Interviewer: The target is bacterial 3-keto-L-gulonate-6-phosphate decarboxylase UlaD: MAKEFNGDVQIELTGYWTWEQAQQWRDAGIQQVVYHRSRDAQAAGVAWGEADITAIKRLSDMGFKVTVTGGLALEDLPLFKGIPIHVFIAGRSIRDAESPVEAARQFKRSIAQLWG

The starting minibinder is: SSNWDVYILPGFDDDDDDDFFVVIKPKKNIDTRYGVEYDEKTDKNYSYVYKNGKWTVYTDGKEKVIENPIEIDD

The predicted pose of the binder on its target:
């Protein structure tokens, strides 16, 4: 679903889509996508996998600013090293921590170590 | 030394849950939408927008300015 804000269109990758569609979006000037780990994978406890990383890297290589979300935990961050991720969204792993502030600081520190 | 901003952003107060989301973004101050999250319990999408120095949470045609976002220091 495309959403426009400040003239910048962001496409949420929450349903079926194809690489042909993604190229058409780039050709039309779309700059941002949001990559969600599927709701089924999250519910089943399926971790971020090689297919997700490959897709995210390909989207980035096509020139999209990629936001990564969907059950992101601190231990997942190294999987994305080397990909110029635009934004990370984390929720449950920080919300459920004994100290959410300290958990968020650990995310910030890890991202700084991995990307600078 | 960090090139990233990290914010803890509370969920929408009208919902039953104490949900919040953490946004990790580049320090560049760009007015844009930084995230979206679907909550299966409420069947709602929540998006977080940074604009003019303020965070706003959106869900189902409603919006709320986040008065006191928690910014995570280095």
């Amino acid at each position: 679903m495309a959403k426009e804000f400040n003239g910048d269109v962001q496409i949420e990758l929450t349903g079926y889509w194809t690489w042909e569609q993604a190229q058409q979006w780039r050709d039309a000037g779309i700059q941002q996508v949001v990559y969600h780990r599927s709701r089924d994978a999250q519910a089943a406890g399926v971790a971020w996998g090689e297919a997700d990383i490959t897709a995210i890297k390909r989207l980035s290589d096509m020139g999209f600013k990629v936001t990564v979300t969907g059950g992101l935990a601190l231990e997942d961050l190294p999987l994305f090293k080397g990909i110029p991720i635009h934004v990370f969204i984390a929720g449950r792993s920080i919300r459920d921590a004994e100290s959410p502030v300290e958990a968020a600081r650990q995310f910030k520190r890890s991202i700084a170590q991995l990307w600078g | 030394s960090s090139n990233w901003d990290v914010y803890i952003l509370p969920g929408f107060d009208d919902d039953d849950d104490d949900d919040f989301f953490v946004v990790i973004k580049p320090k560049k101050n760009i007015d844009t939408r930084y995230g979206v999250e679907y909550d299966e319990k409420t069947d709602k999408n929540y998006s977080y927008v940074y604009k003019n120095g303020k965070w706003t949470v959106y869900t189902d045609g409603k919006e709320k300015v986040i008065e006191n976002p928690i910014e995570i220091d280095d």

Designer: All structures and outcomes here are computed predictions, untested by experiment.

Interviewer: The first round is Trp4Tyr/Arg33Ala. Binder Trp4 rests against target Ile111 and Trp115, while binder Arg33 grazes target Gln10. How does predicted affinity change?

Designer: It holds steady, so the parent sequence stays. Tyr4 keeps target Ile111 but loses Trp115 and a hydrogen bond to Gly116. New hydrogen bonds elsewhere may compensate.

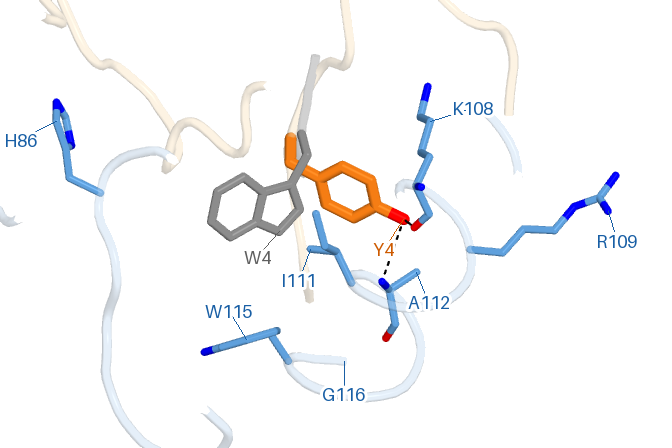
Trp4Tyr near target Ile111 and Trp115, with the old side chain gray, the new one orange and target residues blue. Dashes in these pictures mark polar contacts in a single prediction; the text follows the consensus of the predictions, so the two can differ.

Interviewer: In Phe20Val/Lys25Tyr, the phenylalanine covers target Ile94, Arg95 and Pro100, and the lysine brushes His86 and Val87. Is binding lower or higher?

Designer: Neither, by prediction, so both edits are dropped. Val20 keeps only target Arg95, and Tyr25 remains peripheral, suggesting the ring at 20 is dispensable.

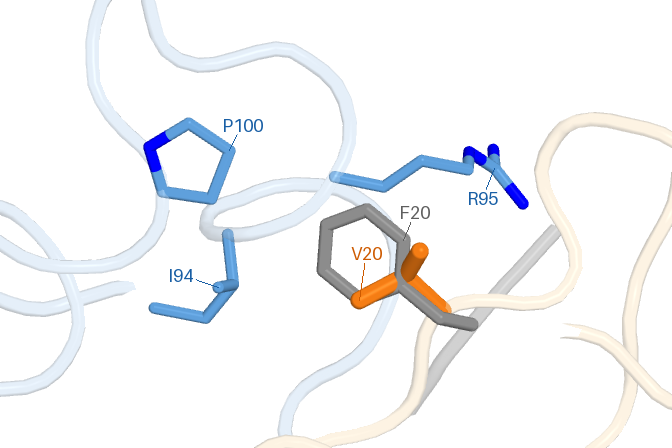
Phe20Val beside target Ile94, Arg95 and Pro100.

Interviewer: How do you rate Phe20His/Glu40Gln, replacing that ring and a glutamate that forms a salt bridge with target Arg39?

Designer: Most likely null for predicted affinity, and neither is kept. Both new residues only skim the target, so the bridge seems to contribute little.

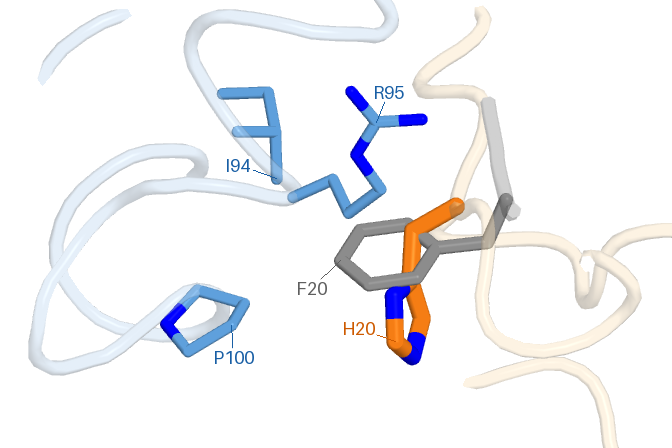
Phe20His beside target Ile94, Arg95 and Pro100.

Interviewer: Asp31Asn/Glu40Lys reverses that glutamate's charge and changes an aspartate grazing target Phe5 and Asn6. What happens?

Designer: Predicted affinity holds steady, as does the parent sequence. Neither replacement makes lasting contact, again suggesting an expendable bridge.

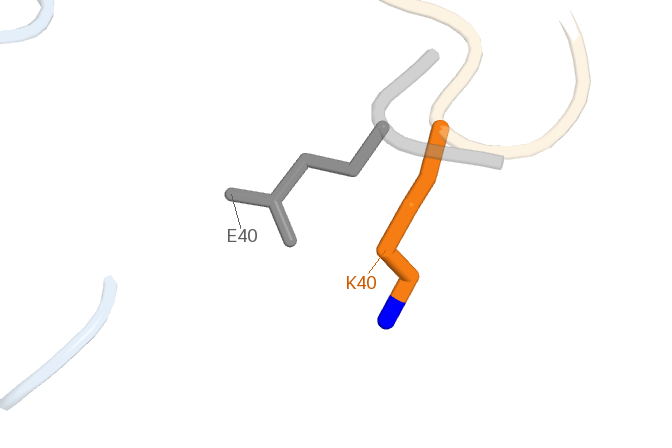
Glu40Lys, with the old binder overlaid on the new pose and no target residue close enough to draw.

Interviewer: In Ser2Thr/Asn3Asp/Val22Lys, the first two residues hardly reach the target. Val22 pairs its backbone with target Ala90 and contacts Ile94 and Ala104. Lower or higher?

Designer: Predicted binding is far lower, with no reliable placement of the binder. Burying lysine's charge among hydrophobic residues is a plausible cause, though that edit isn't isolated.

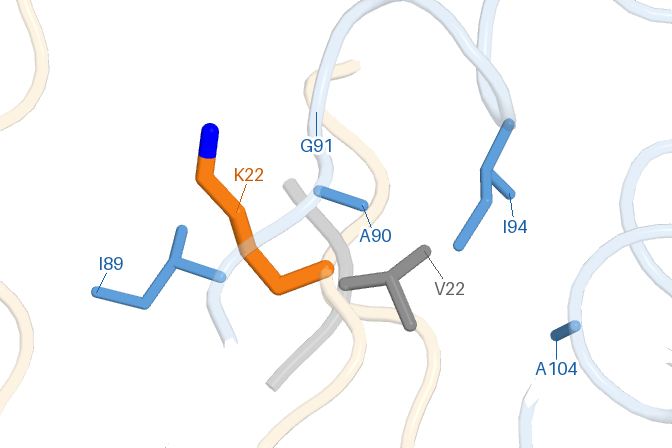
Val22Lys among target Ala90, Ile94 and Ala104.

Interviewer: Rate Asp31Leu/Ile72Asp. Asp31 is peripheral, while Ile72 lies against target Val101, Ala104 and Arg105.

Designer: Negative, most likely, and the predicted pose becomes uncertain. Aspartate may be too short and polar to cover that helix face.

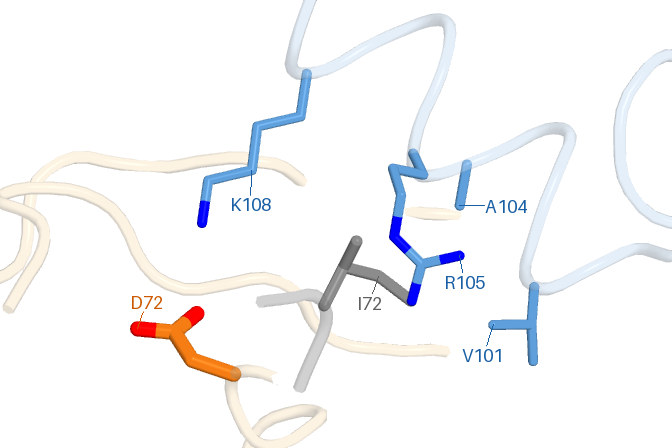
Ile72Asp overlaid on the earlier pose, near target Val101, Ala104, Arg105 and Lys108.

Interviewer: Asp19Glu/Val36Phe alters a salt bridge to target Arg95 and a contact with Glu12, respectively. How does affinity respond?

Designer: It is predicted to hold steady, so neither edit carries forward. Glu19 only brushes target Arg95, and Phe36 still meets target Glu12, where extra bulk apparently adds little.

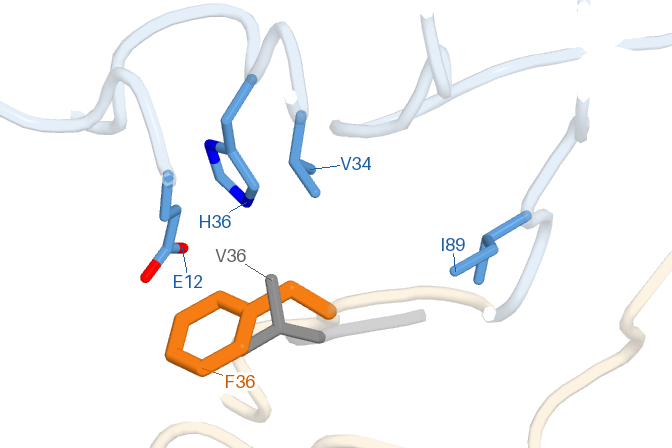
Val36Phe near target Glu12, Val34, His36 and Ile89.

Interviewer: Phe20Asn/Tyr38Trp replaces the ring by target Arg95 and a tyrosine hydrogen-bonded to target Arg39. Lower or higher?

Designer: Essentially the same predicted binding, so the parent sequence stands. Asn20 makes little contact, while Trp38 leans on target Arg39 and Gln42, perhaps offsetting the lost hydrogen bond.

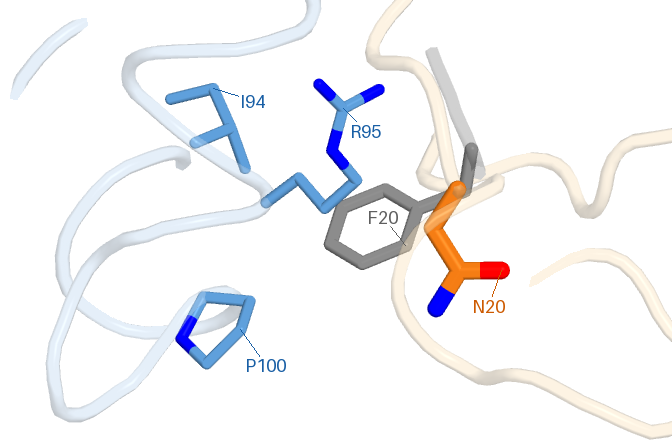
Phe20Asn beside target Ile94, Arg95 and Pro100.

Interviewer: Rate Ile24Met/Ile72Gln. Ile24 pairs with the backbone of target Phe88 and touches its ring and Ile111, while binder Ile72 covers the helix.

Designer: Strongly negative in the prediction, with no dependable pose. A polar residue at 72 is again suspect, though flexible methionine could also fit poorly.

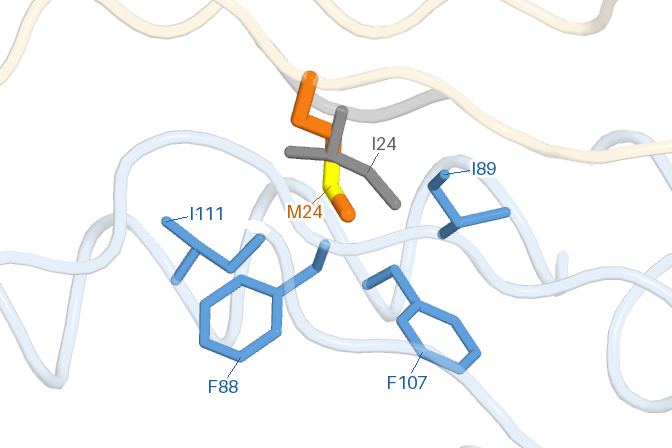
Ile24Met among target Phe88, Ile89, Phe107 and Ile111.

Interviewer: With Tyr34Phe/Val36Pro, the tyrosine skims target Thr67, Val87 and Ile89, and the valine contacts Glu12. What changes?

Designer: Predicted affinity rises, and this becomes the parent sequence. Phe34 and binder Phe21 settle against target Ile89, while Pro36 only grazes target Glu12. Losing the hydroxyl may suit that hydrophobic strand surface, or proline may stiffen the loop.

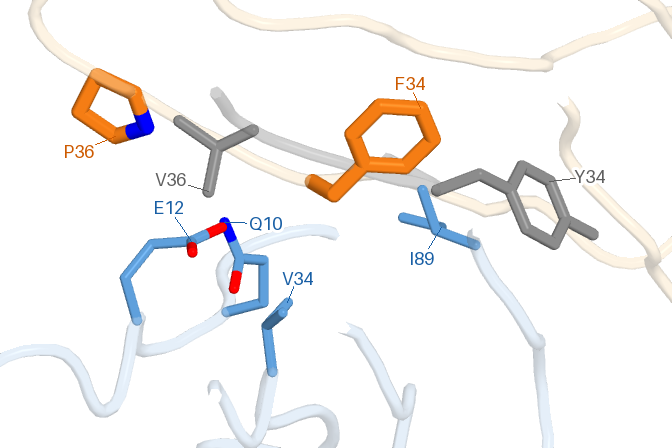
Tyr34Phe/Val36Pro near target Glu12 and Ile89, with the old binder overlaid on the new pose.

Interviewer: In Phe21Met/Thr32Ser/Arg33His, the phenylalanine meets target Ile89, the threonine brushes Gln32, His86 and Val87, and the arginine engages Asp8 and Gln10. Lower or higher?

Designer: Far lower, by prediction. His33 gains hydrogen bonds to target Gln10, but Met21 scarcely reaches target Ile89, and binder Ile24 loses target Phe107. Weaker hydrophobic packing may outweigh the polar gains.

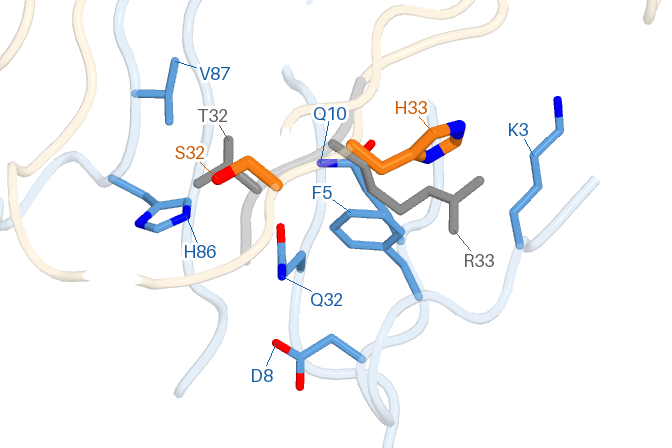
Thr32Ser/Arg33His near target Phe5, Asp8, Gln10 and His86.

Interviewer: Rate Phe20Gln/Val23Ile/Phe34His. Phe20 touches target Arg95 and Pro100, Val23 skims the target strand around Phe88, and Phe34 meets target Ile89.

Designer: Most likely null for predicted affinity, so none is kept. Gln20 loosens its contacts, but Ile23 reaches target Val87 and His34 covers target Val34 and Ile89, possibly an even trade.

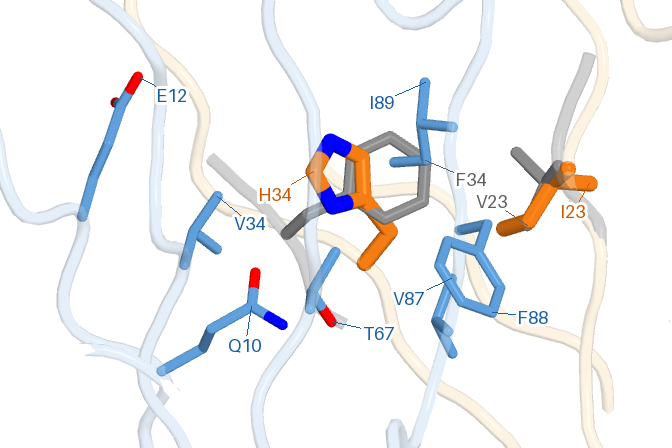
Val23Ile/Phe34His near target Val34, Val87 and Ile89.

Interviewer: What about Val22Thr/Lys25Leu/Pro26Lys? The valine sits against target Ile94 and Ala104, the lysine grazes His86 and Val87, and the proline rests on His86.

Designer: Predicted affinity rises, and all three enter the parent sequence. The pose shifts: Leu25 now pairs with target Phe88 and contacts Phe107 and Ile111, while binder Val23 takes over pairing with target Ala90. Thr22 becomes peripheral, and Lys26 meets target Val87. The strand appears to slip by one residue. Leucine plausibly favors burial, and removing proline may ease strand pairing, but their effects can't be separated.

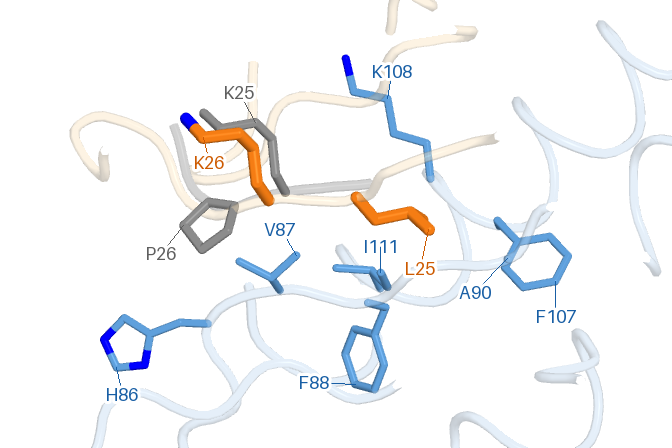
Lys25Leu/Pro26Lys near target Val87, Phe88, Phe107 and Ile111, with the old binder overlaid on the new pose.

Interviewer: In Val23Leu/Ile30Val, the valine now touches target Ile94, and the isoleucine touches target Lys65 and His86. Lower or higher?

Designer: Predicted binding is lower. Leu23 adds packing against target Ala90, Ala104 and Phe107, but Val30 hardly reaches target His86, and binder Phe21 loses target Arg95. Those losses may dominate.

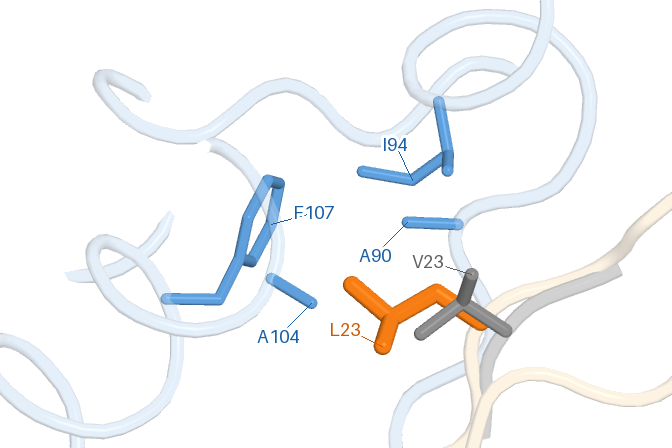
Val23Leu among target Ala90, Ile94, Ala104 and Phe107.

Interviewer: Rate Val6Leu/Ile8Val/Arg33Asn. The valine contacts target Lys108, the isoleucine Val101, and the arginine Lys3, Phe5 and Gln10.

Designer: Strongly negative, as modelled. Leu6 adds target Ala104 and Asn33 retains target Gln10, but Val8 loses steady contact and binder Ile72 loses packing against target Ala104 and Lys108. The fit along the helix may be disturbed.

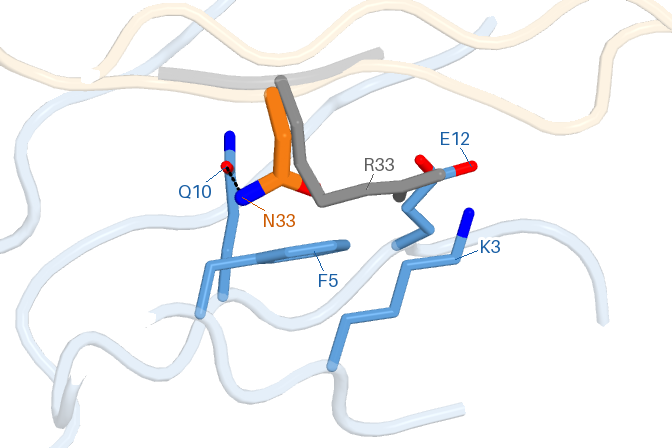
Arg33Asn near target Lys3, Phe5, Gln10 and Glu12.

Interviewer: Asp39Glu/Ile72Glu/Asp73Trp changes the helix-covering isoleucine and two aspartates, one grazing target Arg95, the other Arg105 and Lys108. What happens?

Designer: Predicted affinity falls sharply, leaving no trustworthy pose. Despite nearby positive charges, position 72 probably needs a hydrophobic side chain, although bulky Trp73 could contribute.

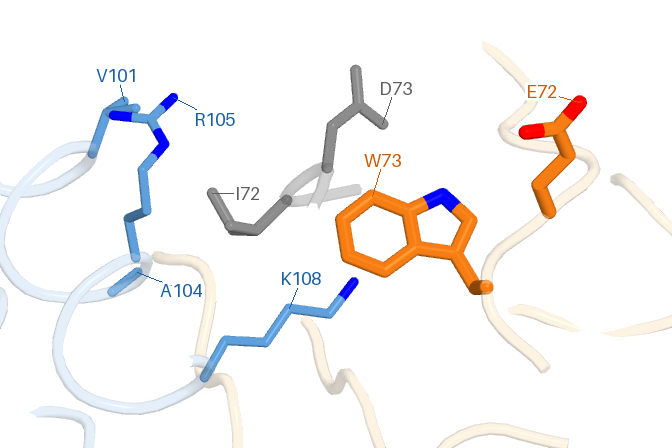
Ile72Glu/Asp73Trp overlaid on the earlier pose, near target Val101, Ala104, Arg105 and Lys108.

Interviewer: Phe20Asp/Ile30Thr replaces a ring on target Arg95 and an isoleucine on target Lys65 and His86. Lower or higher?

Designer: Far lower in the prediction. Both replacements make only glancing contact, and binder Lys27 loses backbone pairing with target His86. Ile30 may support that end of the strand, though another charge in the acidic loop at 20 could also hurt.

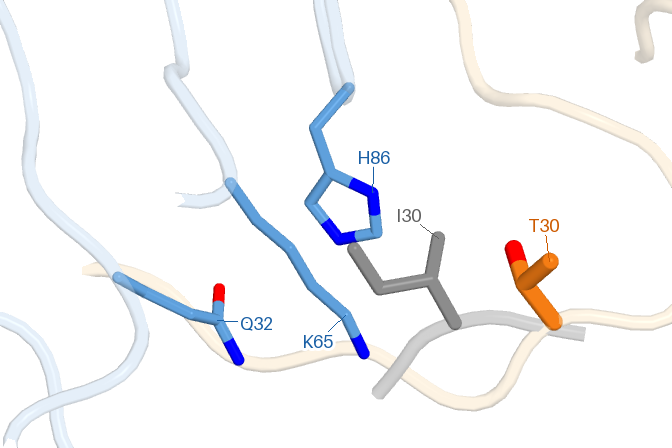
Ile30Thr near target Gln32, Lys65 and His86.

Interviewer: Rate Phe20Tyr/Val23Leu, where the old residues touch target Arg95 and Ile94, respectively.

Designer: Most likely positive for predicted affinity, and both join the parent sequence. Tyr20 keeps target Arg95, while Leu23 fills the space among target Ala90, Ile94, Ala104 and Phe107. Fuller packing probably helps, but the same leucine fares worse alongside Ile30Val, so the accompanying edit matters.

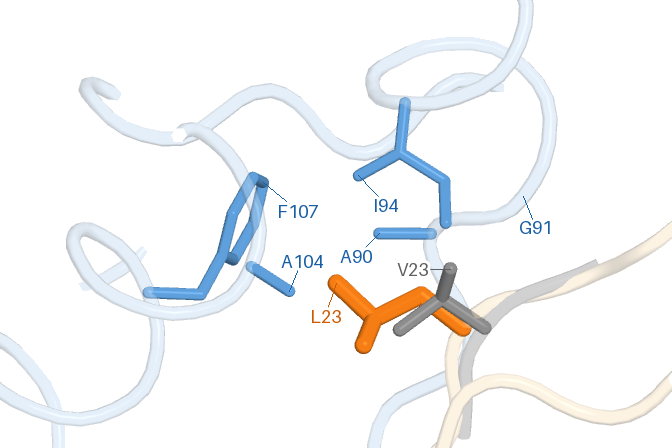
Val23Leu among target Ala90, Gly91, Ile94, Ala104 and Phe107.

Interviewer: In Trp4Leu/Leu25Thr, the tryptophan spans target His86, Phe88, Ile111 and Trp115, and the leucine meets Phe88, Phe107 and Ile111. How does affinity change?

Designer: Predicted affinity falls steeply, and the pose shifts. Leu4 merely skims the helix, while Thr25 keeps target Phe88 but loses Phe107 and Ile111. The smaller side chains probably leave this hydrophobic patch underfilled.

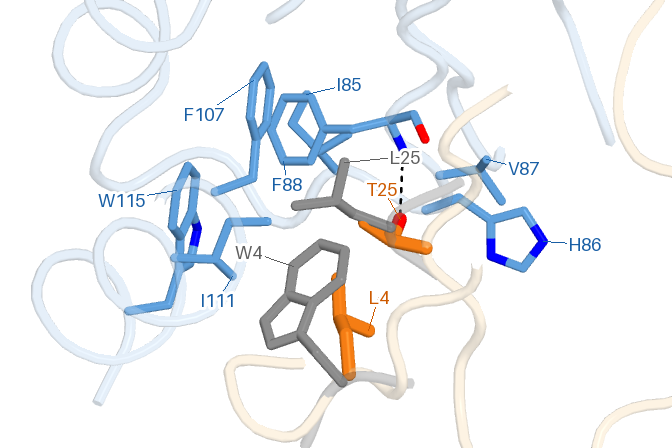
Trp4Leu/Leu25Thr near target Phe88, Phe107, Ile111 and Trp115.

Interviewer: Which design comes out best overall?

Designer: The one carrying Phe20Tyr/Val22Thr/Val23Leu/Lys25Leu/Pro26Lys/Tyr34Phe/Val36Pro, with a confidently modelled interface and far better predicted binding than the start: SSNWDVYILPGFDDDDDDDYFTLILKKKNIDTRFGPEYDEKTDKNYSYVYKNGKWTVYTDGKEKVIENPIEIDD

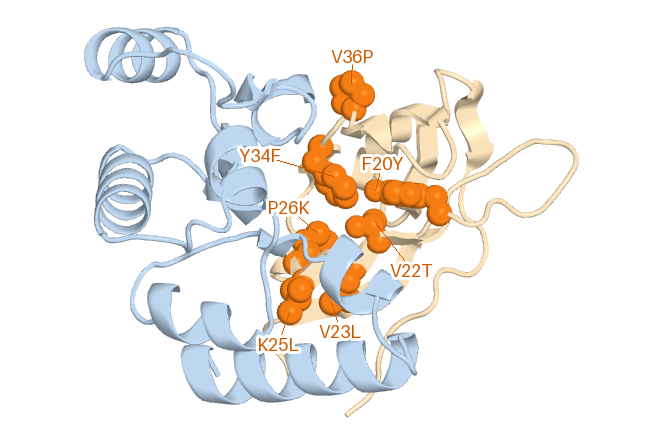
The final complex, with the target pale blue, the binder pale orange and side chains that differ from the start as orange spheres.

Interviewer: What does this target want from a binder?

Designer: The predictions favor a strand whose positions 23, 25 and 27 pair with the backbone of target Ala90, Phe88 and His86. Leucines at 23 and 25 fill the hydrophobic surface formed by target Phe88, Ile94, Ala104, Phe107 and Ile111. Around them, the favored binder has a large aromatic at 4, phenylalanines at 21 and 34, and isoleucines at 8, 30 and 72, though these preferences are inferred from combined edits.

The predictions disfavor charge on the strand's buried face, polar residues at 72, and trimming the hydrophobic side chains at the interface. Position 20 tolerates several replacements before the pose shifts, and the outlying salt bridges from binder positions 19 and 40 appear to matter little.